Nanobody designs against archaeal ribosomal protein eS6

The target is the archaeal small ribosomal subunit protein eS6.

Target sequence: MEIKLVISDPSSGKAHQFELKDEKARIFLGKKIGDTVDLTPIGFPGYKVKITGGSDKDGFPMRKDVQGTGRRRILLSSGPGYRPREKGIRKRKTVRGNTISEEIVQVNVKVIESGEKSLEELRGG

Starting nanobody (VHH), numbered sequentially rather than by an antibody scheme: QWQLVESGGGLVQAGGSLRLSCTASGFTFSRYHNAWYRQTAGNEREWVAFILTSGSTIYAKSVKGRFTISRDNAKNTVYLQMNSLKPEDTAVYYCATIVYDKESGLIYFYWGQGTPVTVSS

Predicted starting complex, target first:
Amino acid sequence: MEIKLVISDPSSGKAHQFELKDEKARIFLGKKIGDTVDLTPIGFPGYKVKITGGSDKDGFPMRKDVQGTGRRRILLSSGPGYRPREKGIRKRKTVRGNTISEEIVQVNVKVIESGEKSLEELRGG
Amino acid sequence: QWQLVESGGGLVQAGGSLRLSCTASGFTFSRYHNAWYRQTAGNEREWVAFILTSGSTIYAKSVKGRFTISRDNAKNTVYLQMNSLKPEDTAVYYCATIVYDKESGLIYFYWGQGTPVTVSS
């Protein structure tokens, strides 16, 4: 299992990308959009994050309002998976549920507690 | 070549204590974050404690107050003092050094061979 972890840091206004393999990626299995995850066990000491979204292996975006791990065709007005040219136009689009499974390849999170080193410093050395 | 060697594991009665050691060669421990992990059969490795380059320490909830991680820079050695041991602390204990690869974005863990700890009731 491999995921691209995209960490948004509100304090710096920057996002950082890390590649997680196998056991490091598996800490996200079964987690939902909105869940808090402690990143200390996977090498980010002191960091706690909240899951904000993600994408599956075929690029379908996760949505908070869709329960489960599977893909669903739903009628969308806007948001992940649909950006209409005119307000009020709805279309059926395929999206991914809010729960992380092995088919998820990107997980987006935001920092809610920071460690001693910034994410820039961690990448620098 | 980087090498980590753990020692100090063994058989101990519940309520007892053990001190694990991890000695590094080929690099200086104090330049990196270091950690202890443990693993039971059929499970993934579980984080136990971190010691940061600053000397600050962080513990898993299950061991906080019972275990202490420390570092002796002169000996290039990291320790895990384990007190008030419980049968659920039975595992193979691994020390680790964490390195971040800025080019790939990968997080590398350099592991020792592990030292088995058995806590009998």

All structures here are predicted, and the binding outcomes are computed from them rather than measured.

Design 1 is I58Y/Y100F, and its predicted affinity for the target decreases sharply from that of the starting nanobody. Beforehand, binder I58 in CDR2 rests on target P45, while binder Y100 in CDR3 hydrogen-bonds to the backbone of target G43 and lies against G43 and L122. The variant cannot be placed reliably on the target, so its contacts are unknown and neither replacement can be singled out. The starting sequence remains the working design.

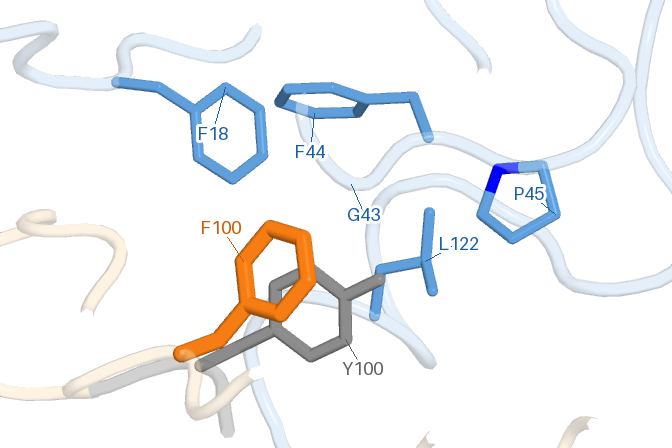
Y100F near target G43, F44 and L122, with the old side chain gray, the new one orange and target residues blue. Dashes in these pictures mark polar contacts in a single prediction; the description keeps to bonds found in a majority of the models.

Design 2 makes I58Y/I107L, and the binder is expected to bind much worse. Binder I107 in CDR3 originally sits against target F44, a hydrophobic pairing, but the variant has no dependable binding position. Both designs so far contain I58Y, which casts suspicion on it without isolating it. Neither replacement is kept.

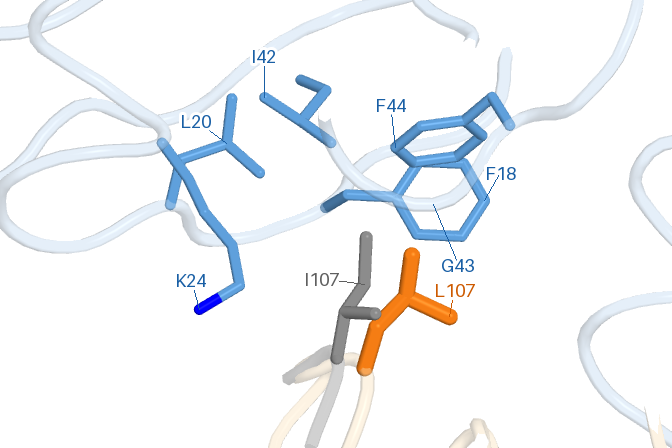
I107L with target F18, K24, I42 and F44.

Design 3, S56R/G105K, has improved predicted affinity over the working design. Binder S56 hydrogen-bonds to target E116, whereas R56 only grazes G115 and E116. Binder K105 keeps the backbone-to-backbone hydrogen bond that glycine makes with target E19 and lays its side chain along Q17 and F18 of the same strand. Elsewhere, binder Y100 trades its contacts with target G43 for F18 and R123, and binder K102 loses its hydrogen bond to R123. The added strand packing may explain the gain, though the two replacements are not separated. Both enter the working design.

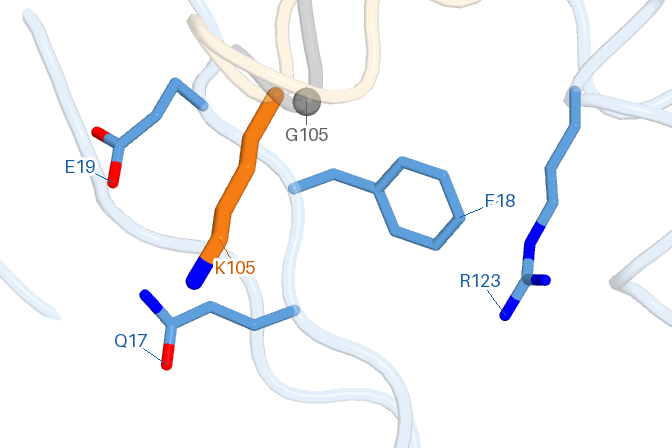
G105K beside target Q17, F18, E19 and R123.

Design 4 changes the binder by I58Y alone, and the modelled result is impaired binding. The tyrosine keeps the contact with target P45, reaches G46 and hydrogen-bonds to the E116 backbone. Binder T53 and R56 also gain contacts, with target K117 and E116 respectively. These additions do not explain the decline, a reminder that a busier interface need not be a better one. I58 stays.

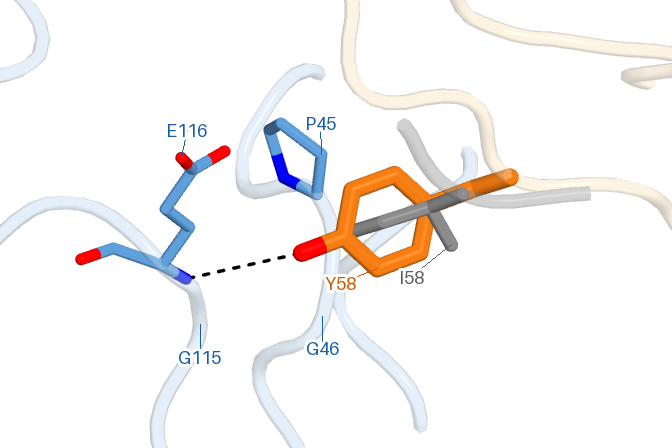
I58Y with target P45, G46, G115 and E116.

Design 5, F50I/L106N, is expected to bind far more weakly than the working design. Binder F50 covers target T40 and P45, and binder L106 lies across target E19 and K21. The variant yields no trustworthy complex. Losing the broad aromatic face at position 50 is a plausible cause, but L106N may contribute, and both are dropped.

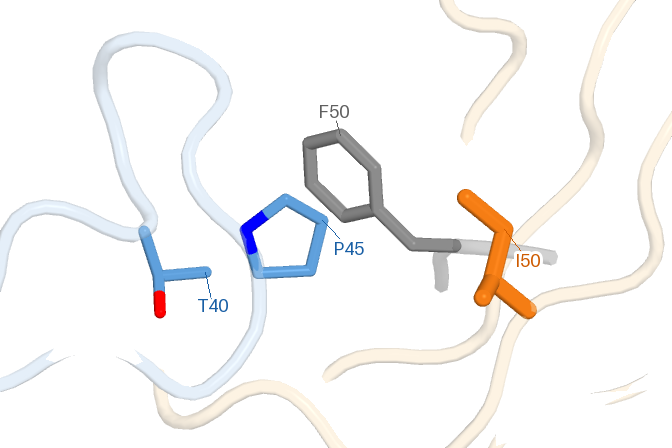
F50I next to target T40 and P45.

Design 6 is H33D. Relative to the working design, computed affinity is raised. In CDR1, binder H33 touches target P45, while D33 instead lies against target K117 and forms a salt bridge with it. Binder Y100 also leaves target F18 and R123 and recovers its hydrogen bond to G43, and the backbones of binder K102 and target R123 pair up. A negative charge beside the positive lysine is the likely source of the benefit. H33D is carried forward.

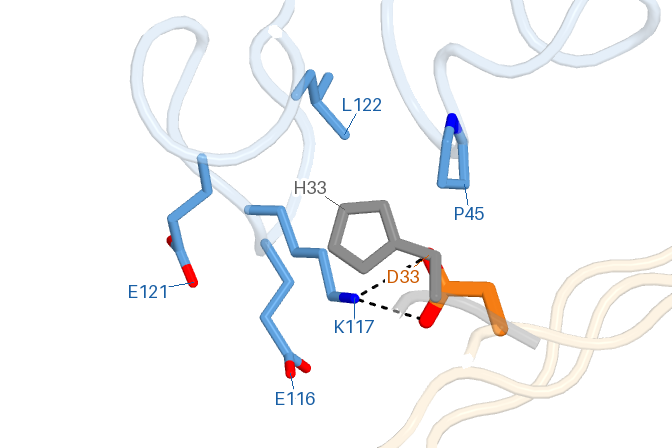
H33D among target P45, E116, K117 and L122.

Design 7 is D33N/I107L, and its predicted affinity falls steeply. Asparagine is close to aspartate in size but uncharged, and binder N33 loses target K117, merely brushing L122. Binder L107 keeps the contact with target F44 and the backbone hydrogen bond to K24, but gives up F18. The hydrogen bonds from binder Y100 and K102 disappear too. The result fits a need for charge at position 33, although the altered branching at 107 may also matter. The working design is unchanged.

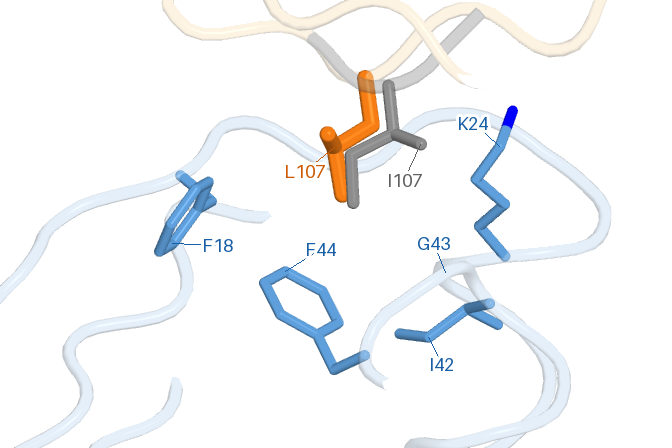
I107L amid target F18, K24, G43 and F44.

Design 8 makes F50M/L52R, and the binder is predicted to bind far worse. Binder F50 and L52 both touch target P45, with F50 also reaching T40 and L52 reaching E116. Arginine might seem a natural partner for that glutamate, but no reliable complex emerges to show such a pairing. Two flexible side chains, one charged, may make a poorer seat for the proline. Neither is adopted.

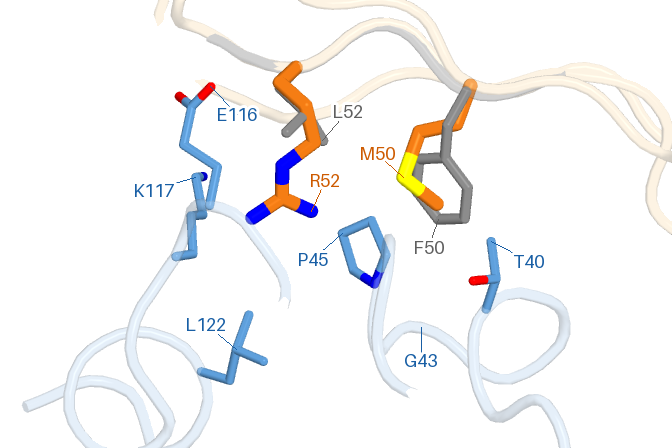
F50M/L52R laid onto the earlier design's pose, with target T40, P45 and E116.

Design 9, K102E/K105N, has greatly diminished computed affinity versus the working design. Binder E102 touches target R123 but lacks the lysine's backbone pairing with it and its contact with G124. Binder N105 keeps the backbone bond to target E19 and replaces a like-charge encounter with R123 by a hydrogen bond, yet no longer covers Q17 and F18. Binder Y100 also shifts from target G43 to F18 and R123. The charges look better matched, so lost packing and backbone bonding may outweigh them. Both lysines stay.

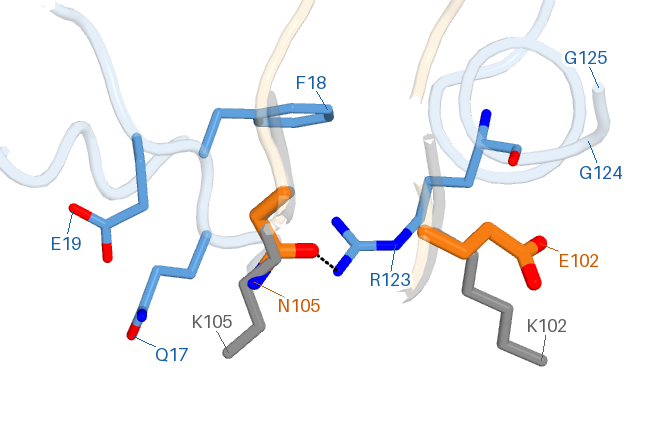
K102E/K105N with target Q17, F18, E19, R123 and G124.

Design 10 changes the binder by Y100W/L106Y, and what follows is a predicted impairment of binding. Binder W100 spreads over target F18, F44, L122 and R123 but forfeits the tyrosine's hydrogen bond to G43. Binder Y106 keeps the leucine's contacts with target E19 and K21 and adds a hydrogen bond to E2. Meanwhile binder D33, K102 and K105 each lose an interaction, suggesting that the larger rings fit at their neighbours' expense. The pair is set aside.

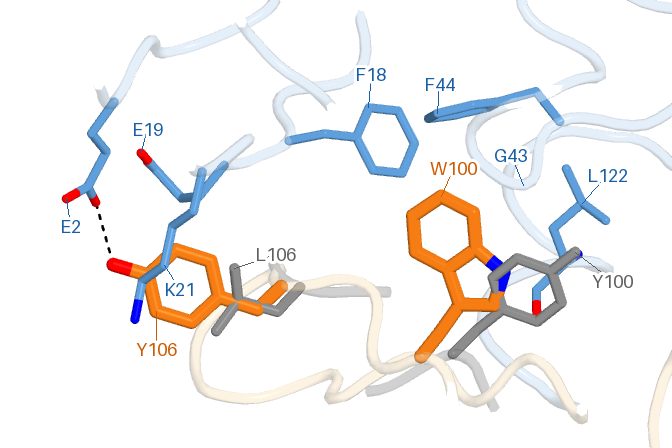
Y100W/L106Y with target E2, F18, E19, K21, F44 and L122.

Design 11, K102T, is expected to show weaker binding than the working design. Binder T102 still hydrogen-bonds to the backbone of target R123, but the backbone-to-backbone pairing and the G124 contact are gone. Binder E44 gains a contact with target E23. A short, branched residue may follow the target's C-terminal tail less well than lysine does. K102 is retained.

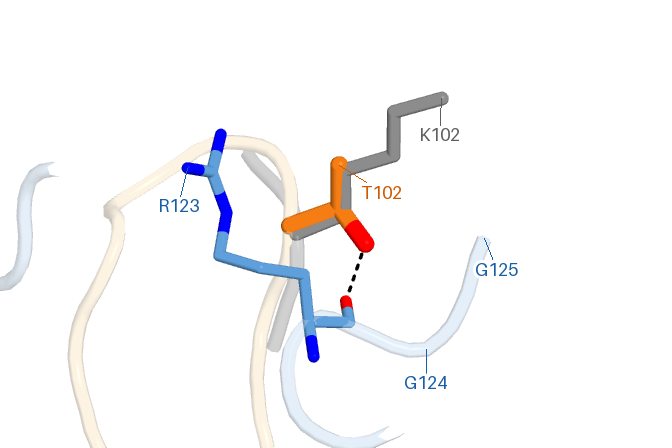
K102T beside target R123, G124 and G125.

Design 12 is L52I/I58T. Relative to the working design, modelled affinity is lowered substantially. Both original binder residues lean on target P45, and L52 also meets E116. The variant's placement is too uncertain to read contacts from. Moving the branch point at 52 and making 58 smaller and more polar could spoil the fit around the proline. Both replacements are discarded.

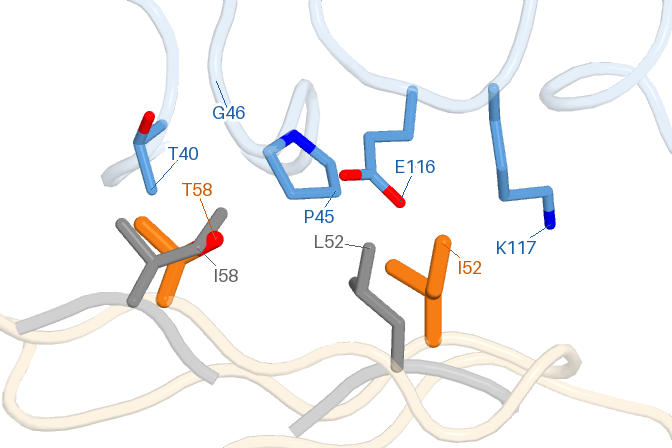
L52I/I58T near target P45, G46 and E116.

Design 13 is D33S/F50H, and its predicted affinity decreases greatly. Serine cannot reproduce the salt bridge from binder D33 to target K117, and histidine offers target T40 and P45 a smaller, more polar ring than binder F50. Either loss could account for the result, and there is no credible complex to distinguish them. D33 and F50 remain.

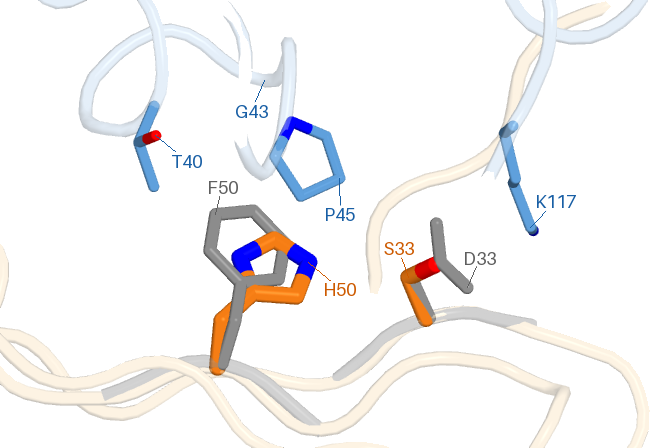
D33S/F50H laid onto the earlier design's pose, with target T40, P45 and K117.

Design 14 makes I58L/L106Q, and the binder is predicted to bind better. Binder L58 still rests on target P45, and binder Q106 still lies across target E19 and K21, so the contacts do not explain the gain. Leucine may fit the proline more comfortably, or glutamine may suit its charged neighbours. Both replacements join the working design.

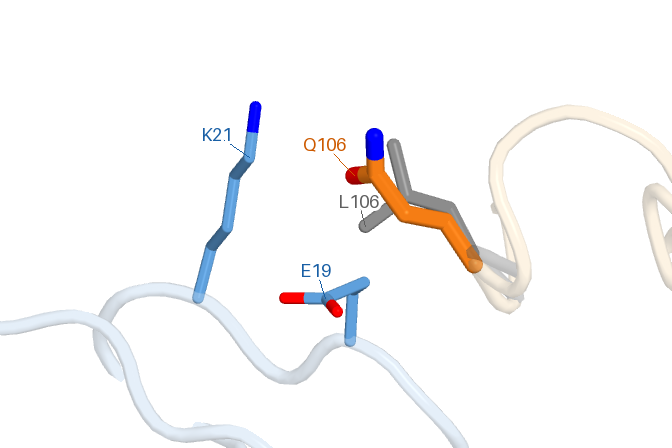
L106Q with target E19 and K21.

Design 15, F50I/T53W, has markedly diminished predicted affinity versus the working design. Binder I50 scarcely reaches target T40 and P45, which phenylalanine covers. Binder W53 only skims target K117, where threonine makes a hydrogen bond. Despite new contacts from binder E44 and Y100, binder D33 and Y37 lose packing and K102 loses its backbone bond. A looser hold on both target loops is a reasonable inference, and neither replacement is kept.

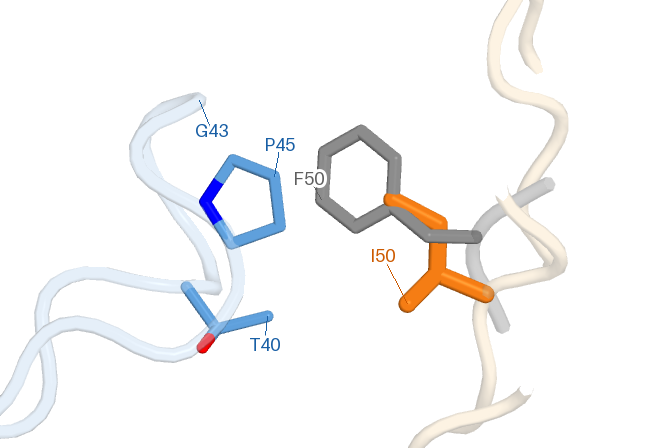
F50I with target T40, G43 and P45.

The best overall is design 14, which carries H33D/S56R/I58L/G105K/L106Q. Its interface is modelled with confidence, and it is predicted to bind far better than the starting nanobody.

Final sequence: QWQLVESGGGLVQAGGSLRLSCTASGFTFSRYDNAWYRQTAGNEREWVAFILTSGRTLYAKSVKGRFTISRDNAKNTVYLQMNSLKPEDTAVYYCATIVYDKESKQIYFYWGQGTPVTVSS

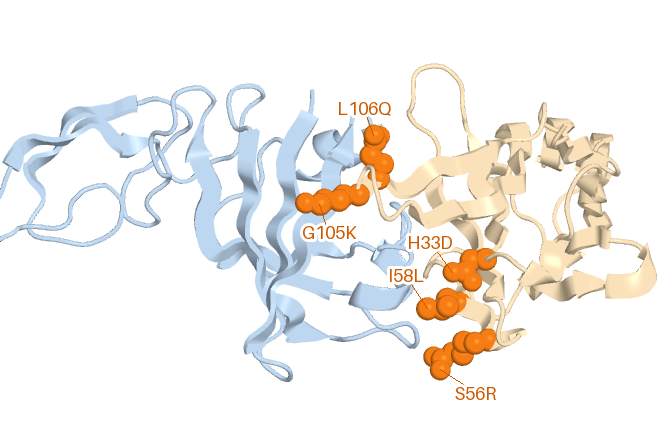
The whole final complex, with the target pale blue, the binder pale orange and side chains that differ from the start as orange spheres.

The predictions favor a nonpolar seat for the target loop from T40 to P45, built from binder W47, F50, L52 and L58, with I107 and F109 covering its middle. Binder Y37 and Y100 hydrogen-bond to that loop's backbone. Around this core they favor acidic D33 and E44 opposite target K117 and R26, and the small hydroxyl residues T53 and S54 opposite target K117 and E116. Several of these positions are never varied, so their roles rest on modelled contacts alone. In CDR3, lysines at 102 and 105 combine backbone pairing with packing against the target's tail and strand. K105 is favored together with R56, and polar Q106 together with L58.

The predictions disfavor tyrosine at binder position 58 and threonine at 102, each tested alone. On the less direct evidence of paired replacements, they also argue against neutralizing D33, replacing F50 or L52, swapping I107 for leucine, and adding aromatic bulk at 53, 100 or 106.